User: The target is methylated-DNA--[protein]-cysteine S-methyltransferase from Alicyclobacillus.
Target sequence: MAAGWARLESPPVQDEARACASPEALAVAERAVEELTLYFAGRLQTFTVPLVLRGTPFQMAVWESLRAIPFGARVSYRDIAMAIGRPRAVRAVGQANRANPLPVFIPCHRVVGADGRLVGYAGDAVDLKSWLLDHELRVLQAQAVV
Starting binder sequence: MARLAARFVRRSDRNRDPRPERSVRDPSGDDITIRLVVDRDGRVVIEVHIKVRGGDMWFEIEVER

Folding the sequences together gives this model.
């Protein structure tokens, strides 16, 4: 159910469809759009829009642990495995990280491989994860965070 | 109560809507377009498009009703 319908370019279709959406869903979406705009502008580091996560208990544990990683910080998959009390489950943590349903809002991009997968610069700019890491570093460098 | 649920999708740029909801530039000068789109059934989707020299990236977030 990827948003193929949402790619229609007709303004009248969008106006009619907006009338069909619940006011609550539109309000959450507008709040999310505002927070994303501020995030990409370098003016927001912590999201407040309400999230729902649905997955296995293991996935939920991983995703909740991801939410604690600060803006601009990086941790390893092993750090996450340790944090959730499953120190031998590093590969499974990586799988859960890749299955994150809410990229950016749940910062899966802040988890990196321990053994030379430290990719935190613009050399791989078409990769969304690398771009997000680089963006956050550039924001912090520009602010001289104290 | 409405909440975000998301689906990450890598997309071709041939189907881009030229009417962005918001345009923003990150500190490195890359352009980001964020669009709020609603389908015929009232499903609410946020499309994010990041334009860089090496190609385009985008993802979608669907709001759960």
């Amino acid at each position: 159910m990827a948003a193929g319908w949402a790619r229609l370019e007709s303004p009248p279709v969008q106006d009619e469809a907006r009338a069909c959406a619940s006011p609550e869903a539109l309000a959450v979406a507008e709040r999310a759009v505002e927070e994303l705009t501020l995030y990409f502008a370098g003016r927001l580091q912590t999201f407040t829009v309400p999230l729902v996560l649905r997955g296995t208990p293991f996935q939920m544990a991983v995703w909740e642990s991801l939410r604690a990683i600060p803006f601009g910080a990086r941790v390893s998959y092993r750090d996450i495995a340790m944090a959730i009390g499953r120190p031998r489950a590093v590969r499974a943590v990586g799988q859960a990280n890749r299955a994150n349903p809410l990229p950016v809002f749940i910062p899966c991009h802040r988890v990196v491989g321990a053994d030379g997968r430290l990719v935190g610069y613009a050399g791989d700019a078409v990769d969304l994860k690398s771009w997000l890491l680089d963006h956050e570093l550039r924001v912090l460098q520009a602010q001289a965070v104290v | 109560m409405a909440r975000l649920a998301a689906r990450f999708v890598r997309r071709s740029d041939r189907n881009r809507d030229p009417r962005p909801e918001r345009s923003v530039r990150d500190p490195s000068g890359d352009d980001i377009t964020i669009r709020l789109v609603v389908d015929r059934d009232g499903r609410v989707v946020i499309e994010v498009h990041i334009k860089v020299r090496g190609g385009d990236m985008w993802f979608e977030i669907e709001v759960e009703r």
Structures and outcomes alike are computed, not measured: each substitution's effect is inferred from how a structure prediction model scores the interface. The first design makes S12T/I46M/E64M, with S12 and E64 in binder loops and I46 on the third strand. How does it compare with the parent?

Advisor: It is far less likely to bind, by the model, so the starting sequence remains the parent. There, I46 lies against A29 and V33 on a target helix, E64 forms a salt bridge with target R54, and S12 has no steady contact. The variant gets no dependable placement, so its new contacts can't be read. One likely factor is that methionine has no charge to offer R54, but the three substitutions aren't separated.

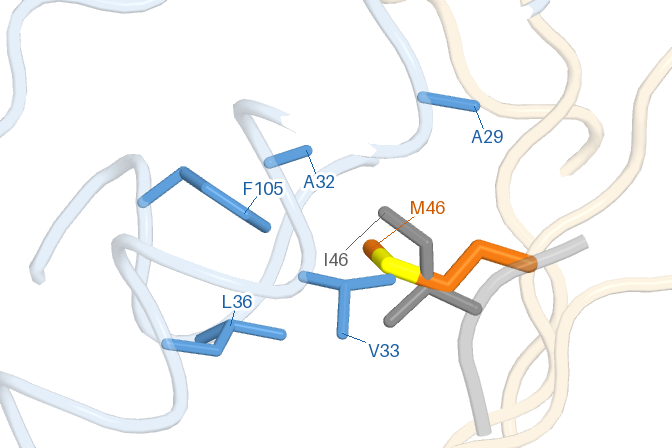
I46M on the binder, old side chain gray and new one orange, with target residues A29, A32, V33, L36 and F105 in blue. Dashes in these pictures mark polar contacts in a single prediction; the text goes by what most predictions agree on, which may be fewer bonds.

User: From that same parent, what does A5S/P20R do? A5 is in the N-terminal loop and P20 on the first strand.

Advisor: Predicted binding is improved, and this design becomes the parent. S5 grazes target P101 and L102 just as A5 did. P20 has no steady partner, whereas R20 forms a salt bridge with target E30. Nearby, binder R19 gains contact with target L26, while A2 loses A25. The new pairing of opposite charges probably helps, though the two substitutions are only seen together.

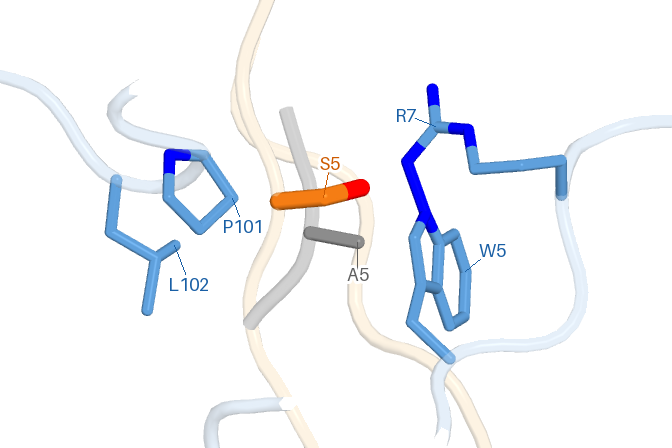
A5S on the binder, with target residues W5, R7, P101 and L102.

User: Next is A2V/S5W/S28Q, all in binder loops. Do larger side chains there change anything?

Advisor: Predicted binding is essentially unchanged, so the parent stays. V2 reaches target E24, A25 and V28, where A2 meets only V28. W5 still just grazes P101 and L102, despite its size. S28 rests on target R138; Q28 also touches D134 and H135, and its side chain hydrogen-bonds to the backbone of W131. The added contacts bring no predicted gain, and the pose doesn't show why.

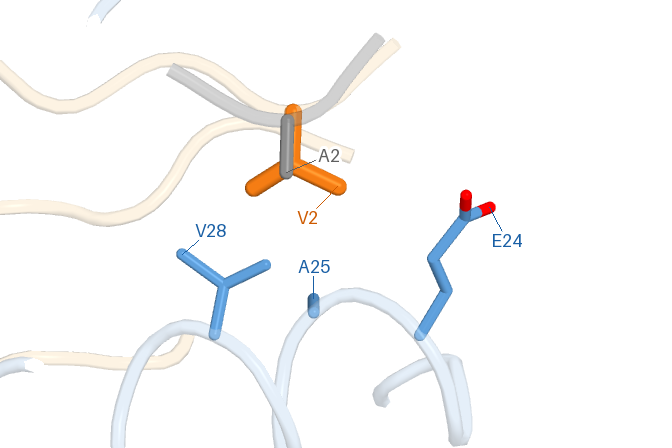
A2V on the binder, with target residues E24, A25 and V28.

User: And S28A/R43T, which trims the same loop position and removes a positive charge from strand three?

Advisor: This one ranks level with the parent, which is kept. A28 still rests against target R138, and neither R43 nor T43 has a steady partner. Elsewhere, binder A6 gains contact with target P101 and F59 gains P103. A plausible reading is that neither side chain was contributing much, since both changes leave the local contacts nearly as they were.

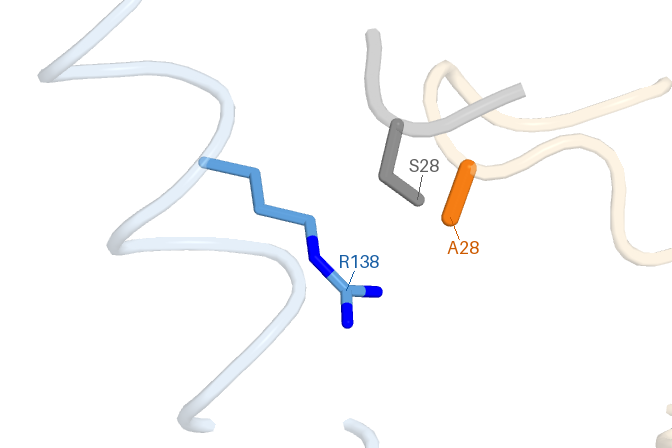
S28A on the binder, with target residue R138.

User: I46M/V48I/F59V changes three hydrophobic residues on strands three and four. What is the result?

Advisor: The design is expected to reduce affinity by a large margin, and it is not carried forward. In the parent, I46 lies on target A29 and V33, V48 on F40, and F59 on V104 and L128. No trustworthy placement comes back for the variant, so the replacements can't be traced. Valine is much smaller than phenylalanine and may fill less of the space beside V104 and L128. I46M has now appeared in two strongly disfavored designs, but never alone.

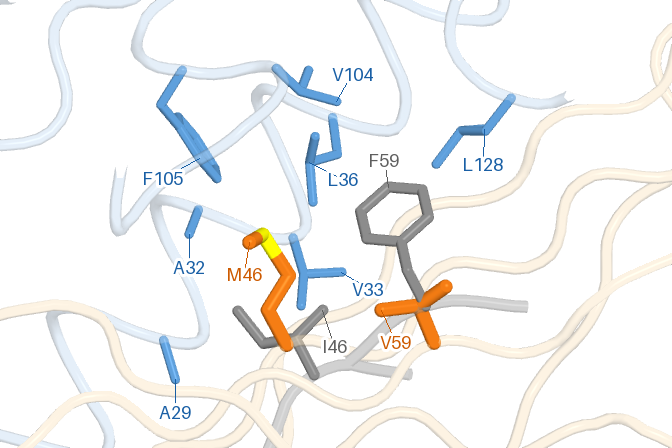
I46M and F59V on the binder, with target residues A29, A32, V33, L36, V104, F105 and L128.

User: What about M1V/D17R/P18V, at the N-terminus and the start of strand one?

Advisor: It ranks higher and becomes the new parent. The direct contacts don't explain why: M1 touches target V52, while V1 merely brushes R98, and position 17 and position 18 have no steady partner before or after. Two contacts do appear elsewhere, binder L36 with target V33 and binder F59 with P103. The cause of the predicted gain stays open.

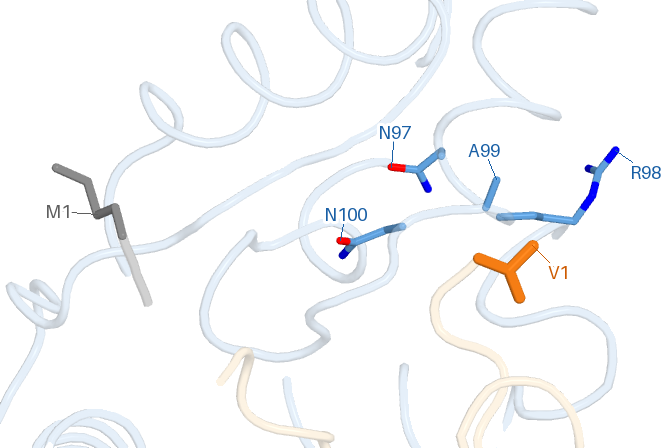
M1V on the binder, with target residues N97, R98, A99 and N100.

User: Now S28A/I46V/I61F. This puts a smaller residue at 28 and at 46, and an aromatic one at 61 on strand four.

Advisor: It is more likely to bind, by the model, and it replaces the parent. I61 touches only target F105, whereas F61 reaches L36, L102, P103 and F105. V46 keeps both of I46's partners, A29 and V33. A28 gives up a hydrogen bond to R138 but still rests on it. The broad aromatic surface of F61 is the likeliest contributor, given how many nonpolar neighbors it gains, though no variant tests it alone.

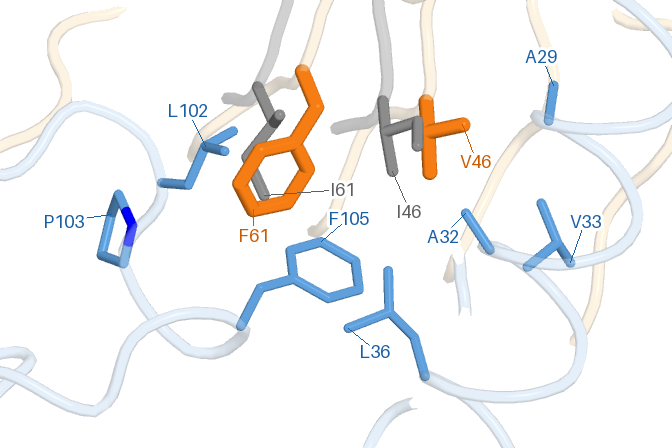
I61F and I46V on the binder, with target residues A29, A32, V33, L36, L102, P103 and F105.

User: How does R20K/P27G fare? One keeps the charge on strand one, the other removes a proline from the loop after it.

Advisor: Predicted binding is about the same, so the parent is retained. In this parent R20 only grazes target E30, and K20 only grazes V33. P27 lies on V139, while G27 barely meets R138. The pose also shifts: binder V24 gains target T37, and D26 loses its hydrogen bond to H135. Lysine keeps the positive charge, which may be why position 20 tolerates it.

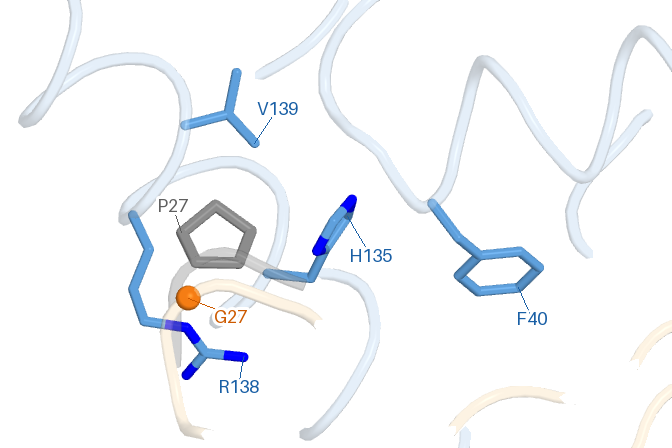
P27G on the binder, with target residues F40, H135, R138 and V139.

User: Consider V24A/V44F/D56P, on strands one, three and four.

Advisor: The model predicts diminished binding, and the parent stands. A24 still touches target F40 and A41, but with a smaller side chain. F44 keeps V44's partners A21, A25 and L26 and adds A29. D56 and its proline replacement both lack a steady contact. As the pose shifts, binder L36 loses target E30 and V38 loses A21. Phenylalanine's bulk may disturb a close fit, since more contact at 44 comes with less elsewhere.

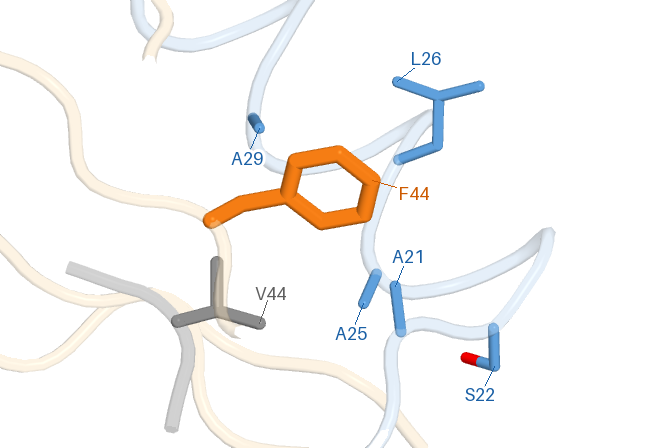
V44F on the binder, with target residues A21, S22, A25, L26 and A29.

User: R22L/A28W/R35I swaps two arginines for greasy residues on strands one and two, and puts tryptophan in the loop. Does it pay?

Advisor: No, it ranks lower than the parent, which is unchanged. R22 lies along target V33 and T37; L22 keeps only T37. W28 still meets R138, and I35 loses R35's light touch on V33. Binder V24 gains T37, but D26 loses both W131 and H135, and P27 loses V139. Leucine also lacks arginine's positive charge, which may matter close to the acidic E34, although the other changes could share the blame.

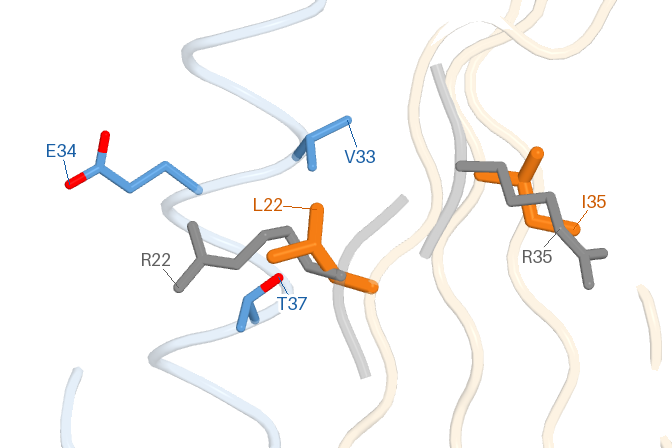
R22L and R35I on the binder, with target residues V33, E34 and T37.

User: L4M/I32Y/R35K is a gentler set, in the N-terminal loop and on strand two. What does the model say?

Advisor: Predicted binding is reduced, and the parent holds. M4 trades L4's contact with target P103 for A32, L51 and F105. Y32 keeps F40 and W131, and K35 keeps R35's light touch on V33. Nearby, binder V24 gains T37 but loses F40, while D26 loses W131 and H135. Tyrosine's polar hydroxyl may be less welcome than isoleucine between F40 and W131, but that remains a guess.

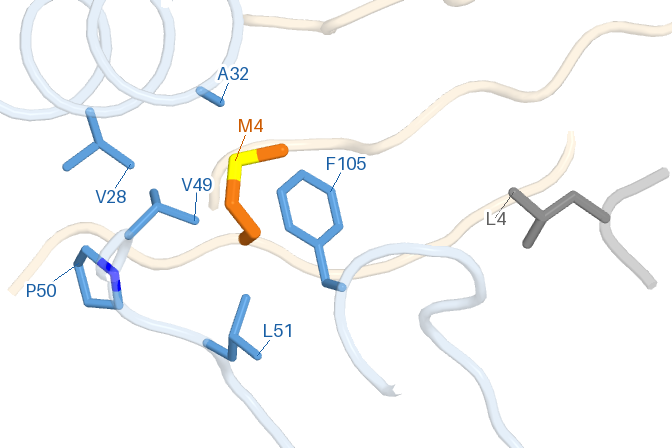
L4M on the binder, with target residues V28, A32, V49, P50, L51 and F105.

User: Next, G42K/G54P/E64Q, which replaces two glycines and neutralizes the acid near the C-terminus.

Advisor: This design is expected to bind less well than the parent, which is kept. K42 brushes target A19, C20 and A21, as G42 does. G54 loses its faint touch on V126 when it becomes proline. The clearest change is at 64: E64 forms a salt bridge with target R54, while Q64 only grazes V52 and R54. Losing that charge pairing is a reasonable explanation, though not an isolated one.

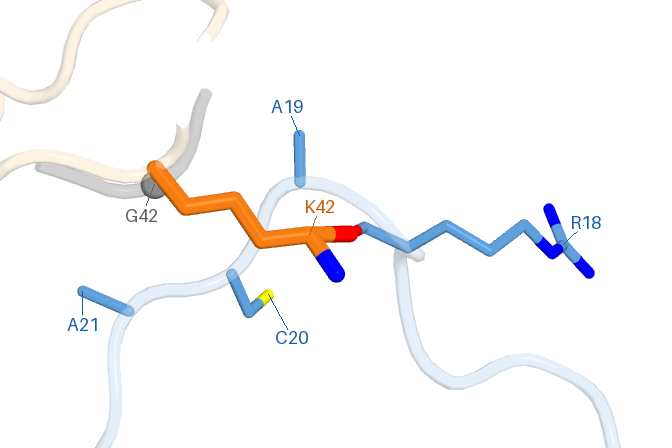
G42K on the binder, with target residues R18, A19, C20 and A21.

User: And D41R/M57I/R65N? D41 sits in the loop between strands two and three, M57 on strand four, and R65 at the C-terminus.

Advisor: The model sees no real difference, so the parent remains. D41's salt bridge with target R18 disappears, as expected when arginine faces arginine. I57 keeps all of M57's partners, V126, L128 and W131. N65 gains a hydrogen bond to S22, which R65 only grazed. That gain might offset the lost salt bridge, but the combined result can't confirm it.

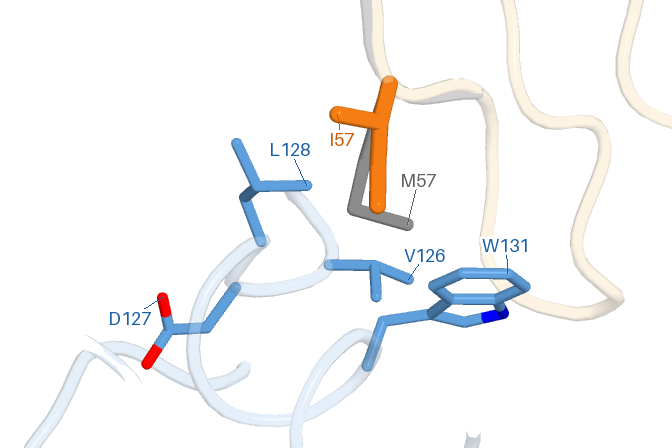
M57I on the binder, with target residues V126, D127, L128 and W131.

User: What happens with A2M/R22Y/I34V, spanning the N-terminal loop and the first two strands?

Advisor: It is less likely to bind, by the model, and the parent stays. M2 gains target E24 and V28, where A2 has no steady contact. Y22 keeps R22's contacts with V33 and T37. V34 holds V33 and L36 but exchanges T37 for F40, and the whole pose shifts. Like leucine earlier, tyrosine lacks arginine's positive charge near E34, which may contribute.

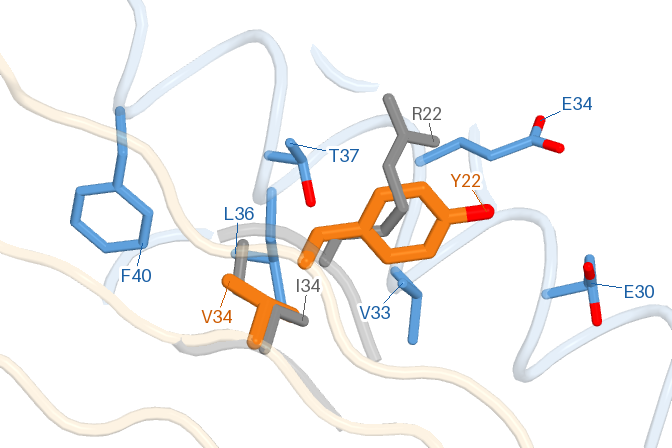
I34V and R22Y on the binder, with target residues E30, V33, E34, L36, T37 and F40.

User: V1L/R43W/F61H returns to position 61 with a different ring. How does it do?

Advisor: It is predicted to weaken binding, so the parent is kept. F61 touches target L36, L102, P103 and F105. H61 keeps L102 and F105, and its side chain hydrogen-bonds to the backbone of P103, but contact with L36 is gone. L1 has no steady partner, W43 only brushes R18, and binder A6 gains P101. Histidine is more polar than phenylalanine, so it probably suits this greasy pocket less well.

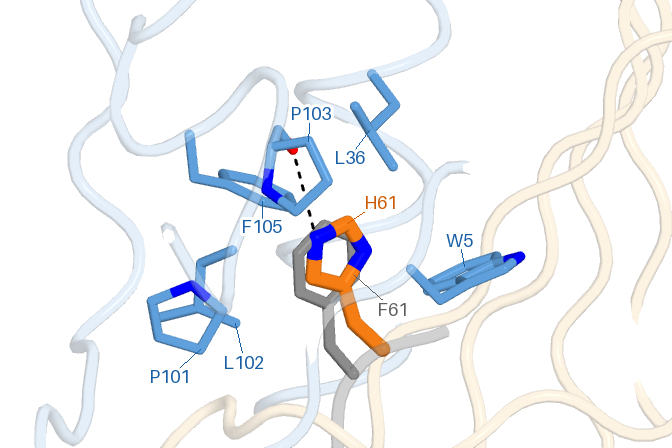
F61H on the binder, with target residues W5, L36, P101, L102, P103 and F105.

User: V38F/V44T makes one valine larger and another more polar, on strands two and three. Is that a fair trade?

Advisor: Not by the predictions: it ranks below the parent, which stands. F38 leaves target A21 for L26. V44 lies on A21, A25 and L26, while T44 only grazes A21, A25 and A29. Binder A2 gains a backbone hydrogen bond to E24, and A6 gains P101. Threonine's hydroxyl is a poorer match for these nonpolar neighbors, a likely but unseparated cause.

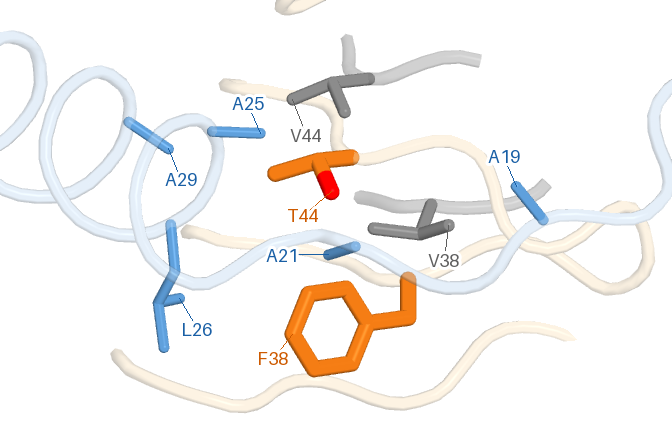
V44T and V38F on the binder, with target residues A19, A21, A25, L26 and A29.

User: Then A2T/V38W/V63N, with V63 on strand four?

Advisor: Binding is predicted to diminish, and the parent is unchanged. V63 lies on target A25, V28 and A29; N63 only grazes A25. W38 has no steady contact, losing V38's hold on A21, while T2 gains A25. The pose shifts, and binder R22, L36 and V44 lose V33, A29 and A25 respectively. Asparagine's polar side chain is a plausible culprit on this nonpolar stretch of helix.

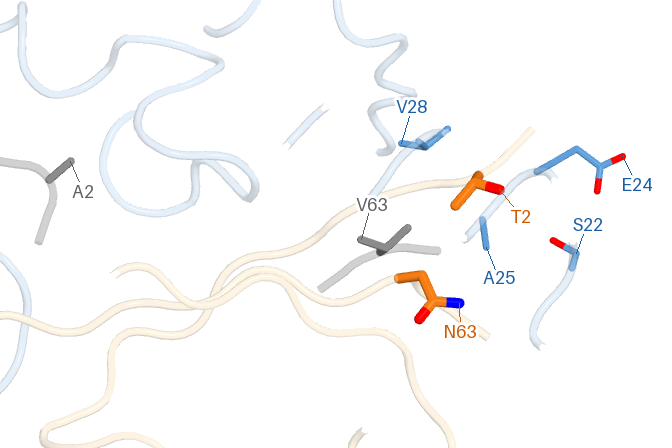
A2T and V63N on the binder, with target residues S22, E24, A25 and V28.

User: Which design is the overall best, and what does this target want from a binder?

Advisor: The best is the S28A/I46V/I61F design, which also carries A5S/P20R and M1V/D17R/P18V. It is predicted to bind far better than the starting sequence.
Best binder sequence: VARLSARFVRRSDRNRRVRRERSVRDPAGDDITIRLVVDRDGRVVVEVHIKVRGGDMWFEFEVER

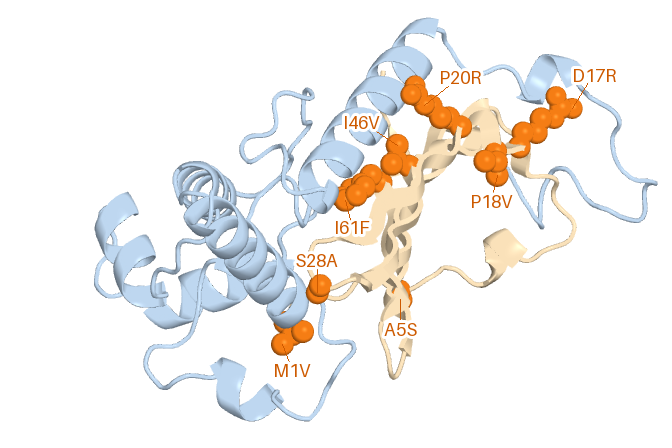
The whole final complex, target pale blue and binder pale orange, with side chains that differ from the start as orange spheres.

User: Which lessons carry over to a new binder?

Advisor: The predictions favor a nonpolar strand face against the target helix that runs through A25, V28, A29 and V33. Binder positions 44, 46 and 63 carry much of it, and valine serves at all three. Threonine at 44 and asparagine at 63 each appear in lower-ranked designs, as does bulkier phenylalanine at 44. Methionine at 46 appears in both of the heavily disfavored ones.

At 61, phenylalanine suits the pocket formed by target L36, L102, P103 and F105, and the more polar histidine looks less suitable. Around F40 and W131, the best design keeps V24, I32, V48 and I50. Position 57 accepts methionine or isoleucine beside L128 and W131.

Charge matters at the edges. An acid at 64 can pair with target R54, and both designs that remove it rank lower. Arginine at 22 fits near E34, and both replacements tried there rank lower too. A positive residue at 20, near E30, is favored, with lysine apparently as acceptable as arginine. The pairing of D41 with target R18 looks less essential, since a design without it ranks level.

Extra contact is no guarantee. Larger residues at 2 gain neighbors without a predicted benefit, and 28 tolerates serine, glutamine or alanine. Avoid polar groups on the greasy face, and added bulk where valine already fits. Most substitutions were tried in groups, so these remain leanings rather than rules.